Mutations in a minibinder designed against a Pseudomonas DUF1652 protein

The target was a DUF1652 domain-containing protein from Pseudomonas.

Target sequence: MLSTLELRYLIERSFLPMYCACSVASDNCLTVRVYSPETGRIDLFSTGISCSELNSNRAIENMLANLRNDLNAHTEQLSLARIH

Starting binder sequence: GSVRVVDHRGGASLVRDGDRLTLTKEIPAAKKREFFDAYSALRGRGITAVELSALSSTRARMRIVMEAPLSEELEILLRRNFGAFFRRARALLQ

Predicted starting complex, target first:
Amino acid sequence: MLSTLELRYLIERSFLPMYCACSVASDNCLTVRVYSPETGRIDLFSTGISCSELNSNRAIENMLANLRNDLNAHTEQLSLARIH
Amino acid sequence: GSVRVVDHRGGASLVRDGDRLTLTKEIPAAKKREFFDAYSALRGRGITAVELSALSSTRARMRIVMEAPLSEELEILLRRNFGAFFRRARALLQ
């Protein structure tokens, strides 16, 4: 299990060369900001990532994959089917 | 470009792509009809699509597609229903 500092470092390095700032809120949740290198504006603001759920290498890898998918969300395919 | 704001704890996201805004939010299943009726009434008045789907017996997902700029009426409804998330997301998408 990675420490909070190790998790932040891992996440921030995962997005290089894009600038990424990761912080931990008082509720032990991560906030991740990813910035466009071309504009300096934010491309992704993701919050509410529970540190307690990041208790295995697989959980951490899944979280990173989800963040990368979130970063590309403007082209995300949405389901056309409505289910009740 | 496109900007995405996500709150994993609240099960919410707001994405802006040009003039299109897409809000997704997990809600109690018991509130599906109430939310569907409220937002469907605004179709053609800033909302282009409303979709609700079951996630479980107790949870549902709502997705609404909107055109910017948002009307005052729609802004009020979104702030009432989604509060701090909507205020934060709106500020970041400016």

All structures and effects described here were computed, and none was confirmed by experiment.

1. The first mutant combined R4K and D7F, both in the binder's first strand, and gave a large predicted loss. Arg4 had formed backbone hydrogen bonds with target Asp43 and Phe45 and rested against Leu44, Asp70 and Ala73, while Asp7 had only grazed target Thr47 and Gly48. The mutant could not be placed reliably on the target, and neither mutation could be blamed alone.

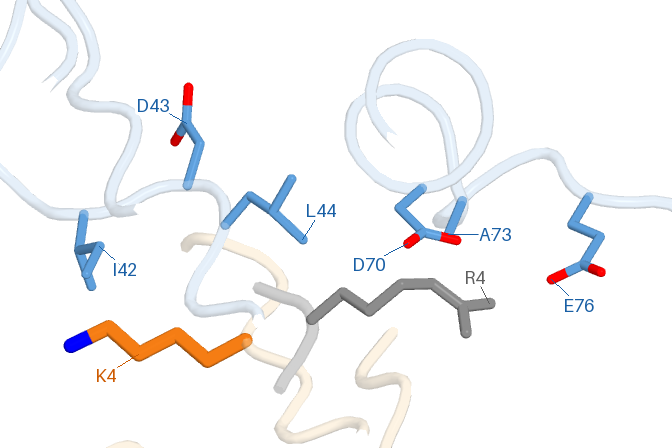
R4K laid onto the earlier pose near target Asp43, Leu44, Asp70 and Ala73, with the old side chain gray, the new one orange and target residues blue. Here and below, any dashes link polar atoms that lie close in one sampled model; only those that persist from model to model count as bonds in the text.

2. V3L, in the first strand, gave a predicted gain. Val3 had scarcely reached target Ile42 and Asp43, whereas leucine packed against both, although binder Arg4 lost its contact with target Ala73. The longer hydrophobic side chain probably bridged the gap better. This mutant became the parent sequence.

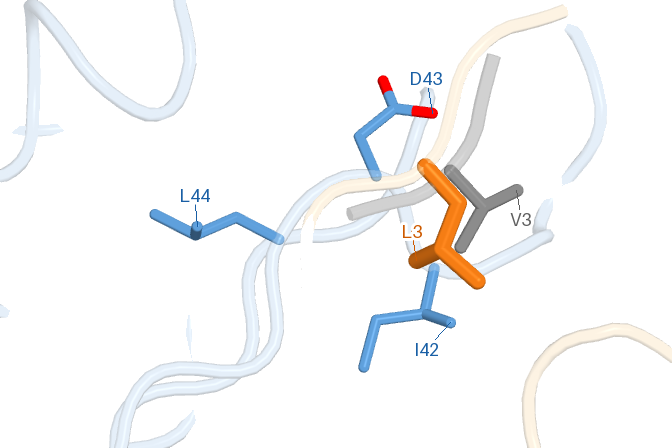
V3L beside target Ile42, Asp43 and Leu44.

3. E51D, in the fourth strand, left the prediction essentially unchanged. Neither acid made lasting contact with the target, so shortening the side chain while keeping its charge presumably mattered little. The parent sequence was retained.

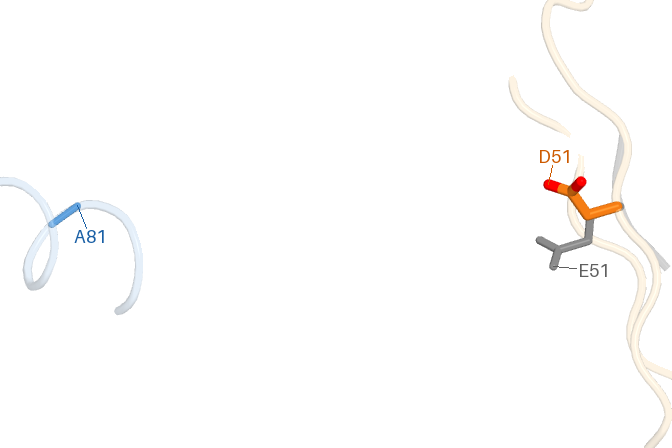
E51D with target Ala81.

4. For R4L with E51F, the predicted effect was negative, and neither was kept. Leu4 preserved the backbone pairing and the packing against target Leu44 and Asp70, and added contact with His74, but lost arginine's hydrogen bond to the Asp70 backbone. Losing that polar link may have been costly. Binder position 51 still did not engage the target, though phenylalanine there could have acted through the fold.

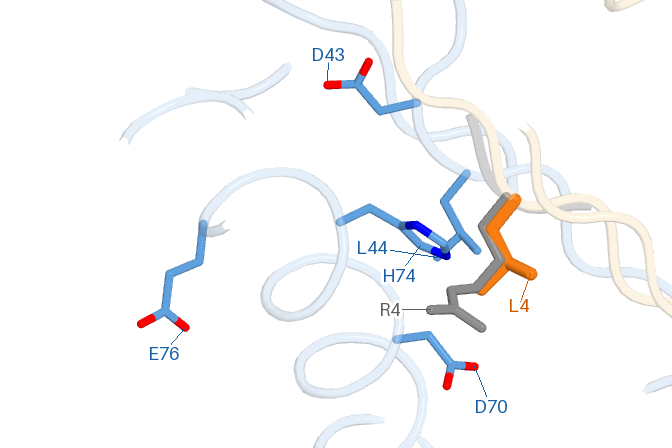
R4L among target Asp43, Leu44, Asp70 and His74.

5. S2R and H8N, in the loops flanking the first strand, were together expected to help. Asn8 kept histidine's hydrogen bond to target Ser46 and its backbone pairing with Thr47, gave up contact with Ile49, and made a further hydrogen bond to the Thr47 backbone. Ser2 had brushed target Asp43, and Arg2 only lightly touched Ile42, Asp43 and Thr75. The compact amide was a plausible source of the gain, but its share was not isolated. Both mutations entered the parent sequence.

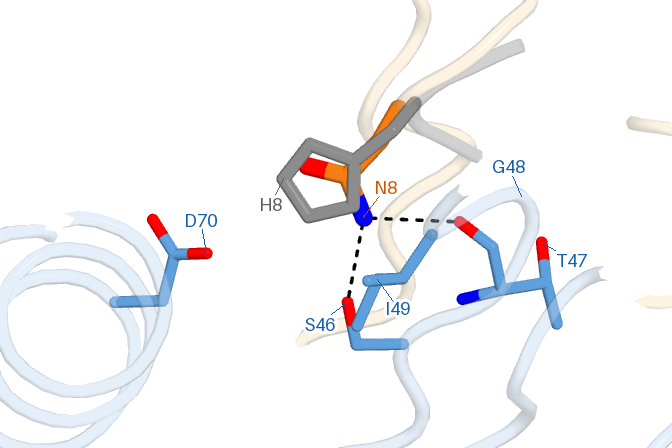
H8N alongside target Ser46, Thr47, Gly48 and Ile49.

6. R9K produced a large predicted loss and was discarded. Arg9, in the loop after the first strand, had formed a salt bridge with target Asp27 and lain against Gly48. With lysine, no dependable arrangement of the complex emerged. Since the charge was conserved, the reach or broad hydrogen-bonding face of arginine's guanidinium group probably mattered.

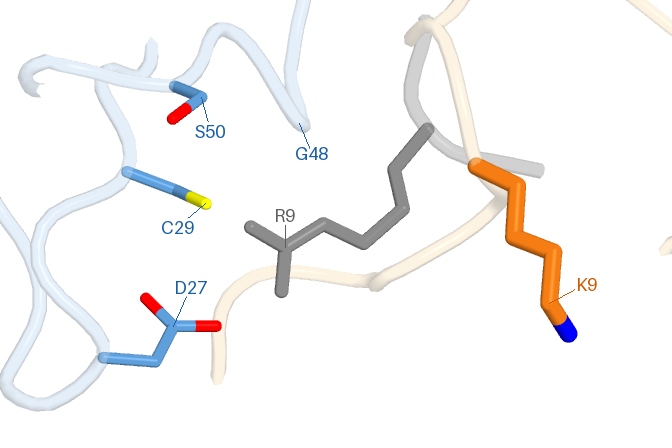
R9K with target Asp27, Cys29, Gly48 and Ser50.

7. The predicted effect of T58S was positive. Neither residue at this loop position held a contact with the target, but elsewhere binder Val5 came to rest against target Phe45. The contacts did not explain how removing a methyl group brought this about. Ser58 was carried forward in the parent sequence.

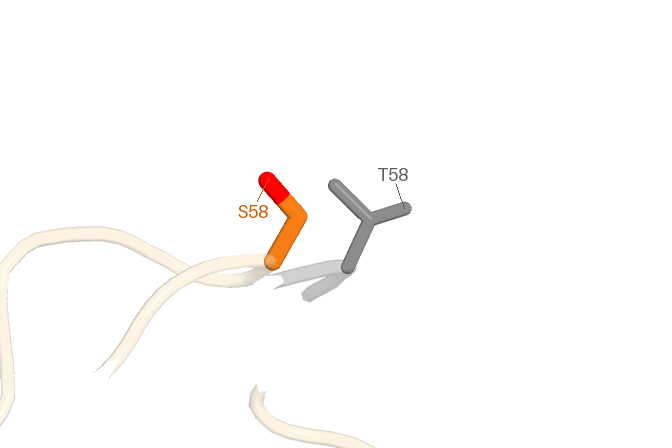
T58S, with no target residue near enough to be drawn.

8. A84P, in the third helix, was expected to hurt severely and was not retained. The position had no stable target contact before or after. Proline lacks the backbone amide hydrogen that a helix uses for hydrogen bonding, so damage to the binder's own structure was a likely cause.

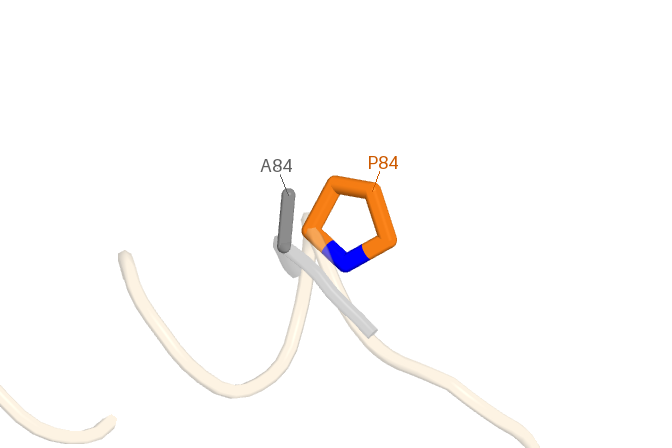
A84P, with no target residue within drawing range.

9. Pairing F36V in the first helix with V65A in the fifth strand led to a predicted loss. Phe36 had no persistent target contact in the parent sequence, whereas Val36 met target Ile83. Ala65 settled against target Leu78, which Val65 had only skimmed. These added contacts did not account for the result, and the smaller side chains may have loosened the binder's internal packing. Both were dropped.

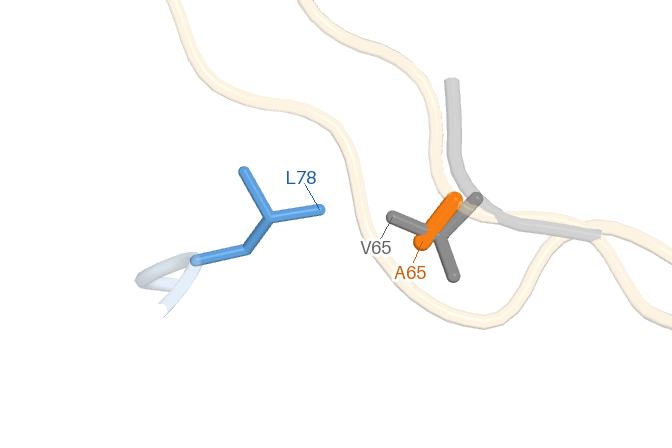
V65A next to target Leu78.

10. G11N, in the second strand, had a strongly negative predicted effect and was set aside. Neither residue engaged the target steadily. Glycine fits tight spaces and unusual backbone angles, so adding a side chain may have strained the turn that carried binder Asn8 and Arg9.

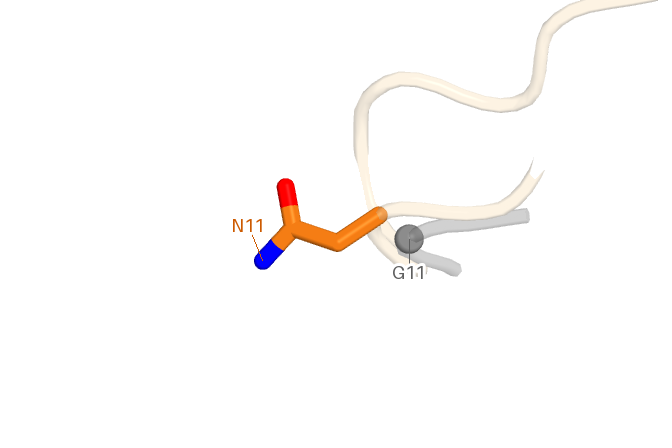
G11N, with no target residue close enough to show.

11. The reversion N8H, combined with L92F in the third helix, brought a large predicted loss. His8 regained contact with target Ile49 but gave up asparagine's additional hydrogen bond to the Thr47 backbone. Phe92 kept leucine's contact with target Phe45 and also reached Ile42. The missing bond, the bulkier ring or both could have been responsible, and the parent sequence stood.

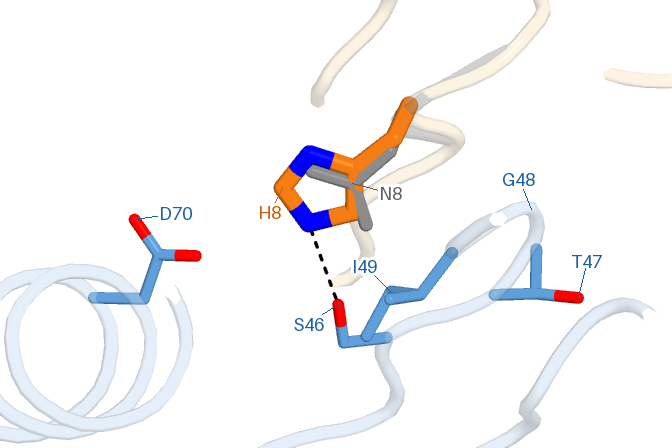
N8H beside target Ser46, Thr47, Gly48 and Ile49.

12. N8D was expected to hurt greatly and was rejected. Asn8 had hydrogen bonded to target Ser46 and Thr47, whereas the mutant's placement was too uncertain to assign contacts. Aspartate has nearly the same shape, but its charged side chain cannot donate a hydrogen bond, which suggested that the neutral donor was important beside the Thr47 backbone.

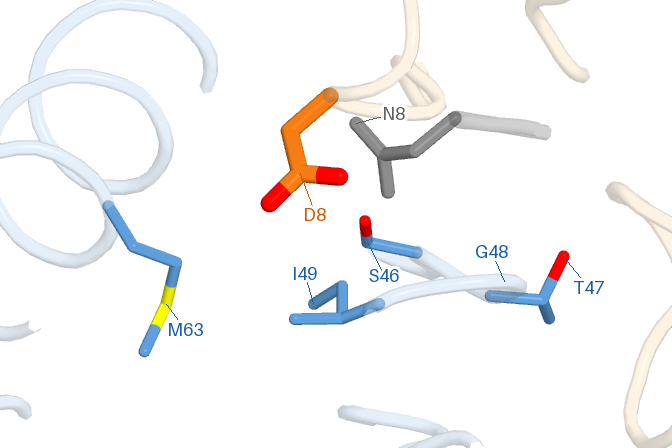
N8D with target Ser46, Thr47, Gly48, Ile49 and Met63.

13. F36L gave a large predicted loss, so phenylalanine stayed. Like valine before it, Leu36 leaned on target Ile83, where Phe36 had made no lasting contact. This single mutation supported the idea that the aromatic ring served the binder's own packing, although it left unexplained why the earlier double mutant had suffered less.

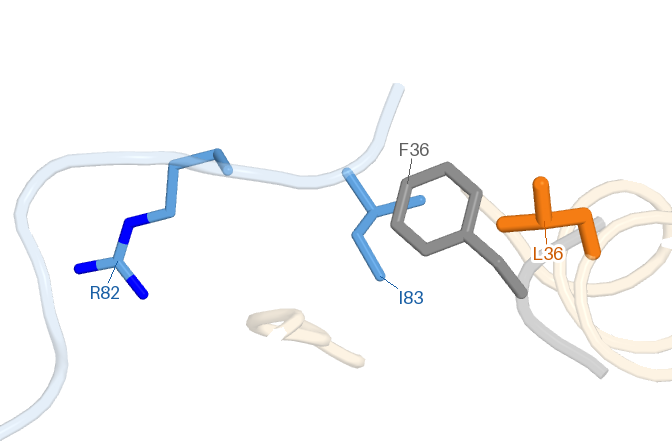
F36L near target Arg82 and Ile83.

14. With S53L, in the fourth strand, the predicted effect was strongly negative. Ser53 had not engaged the target, and Leu53 only grazed target Arg82. The binder shifted on the target, bringing its Leu92 against target Ile42. The larger, hydrophobic side chain may have promoted a poorer orientation, and it was not kept.

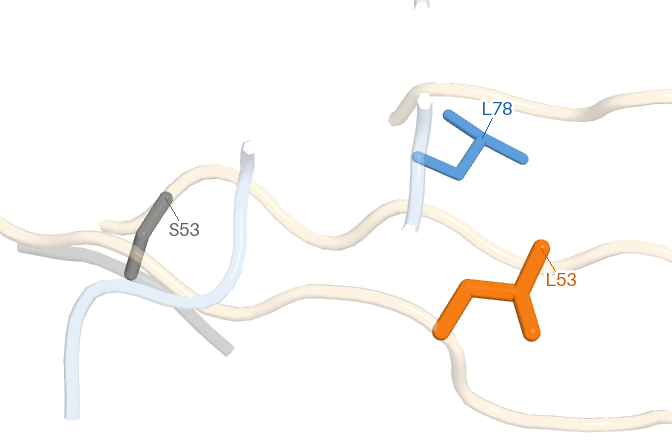
S53L near target Leu78, with the old binder laid onto the new pose.

15. N8V resulted in a large predicted loss and was discarded. Valine held none of asparagine's contacts with target Ser46, Thr47 and Gly48. The binder also moved, and its Val5 parted from target Phe45. A branched, nonpolar side chain cannot replace an amide's hydrogen bonds, which probably left this end of the strand unanchored.

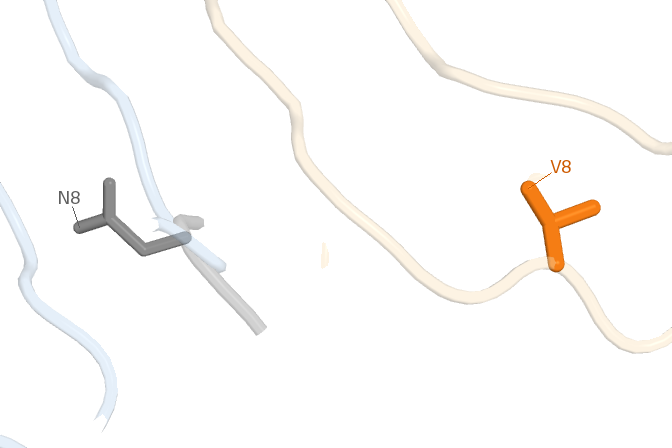
N8V, with the old binder laid onto the new pose and no target residue near enough to be drawn.

16. N8R was expected to hurt substantially and was not adopted. Arg8 retained backbone pairing with target Thr47 but lost the additional bond there, the bond to Ser46 and the contact with Gly48. As the binder shifted, it instead formed a salt bridge with target Asp70 and a hydrogen bond to the Asn66 backbone. These longer-reaching interactions apparently failed to replace asparagine's close fit.

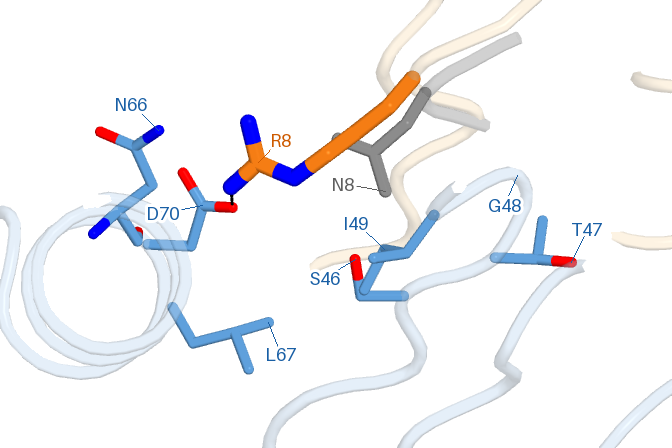
N8R among target Ser46, Thr47, Gly48, Asn66 and Asp70.

The best design was the seventh mutant, which carried S2R, V3L, H8N and T58S. It showed a large predicted gain over the starting binder, and its interface was modelled with confidence.

Final binder sequence: GRLRVVDNRGGASLVRDGDRLTLTKEIPAAKKREFFDAYSALRGRGITAVELSALSSSRARMRIVMEAPLSEELEILLRRNFGAFFRRARALLQ

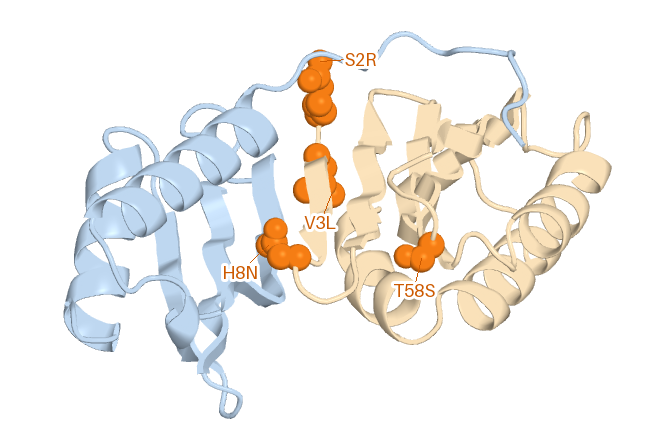
The whole final complex, with the target pale blue, the binder pale orange and side chains that differ from the start as orange spheres.

Overall, the predictions favored a binder strand paired with the target's Asp43 to Thr47 strand through the backbones of binder Arg4, Val6 and Asn8. Aliphatic side chains surrounded this pairing, with Leu3 against target Ile42 and Asp43, Val6 against target Ser46 and Asp70, and Val5 and Leu92 against target Phe45. The clearest preferences were leucine over valine at binder position 3, a short neutral amide at position 8, and arginine at position 9, facing target Asp27. Arginine also appeared suited to position 4, where it bonded to the target's Asp70 backbone, although it was replaced only in double mutants. In the final model, binder Arg2 and Asp17 added hydrogen bonds to the target's Ala73 backbone and Thr75, respectively.

Away from the paired strands, the predictions favored serine at binder position 58 and keeping Gly11, Phe36, Ser53 and Ala84. They disfavored aspartate, valine or arginine at position 8, lysine at position 9, and proline at position 84. New contacts with the target's terminal stretch, at Leu78, Arg82 or Ile83, accompanied only predicted losses, so touching more of the target was not in itself a sign of better predicted binding.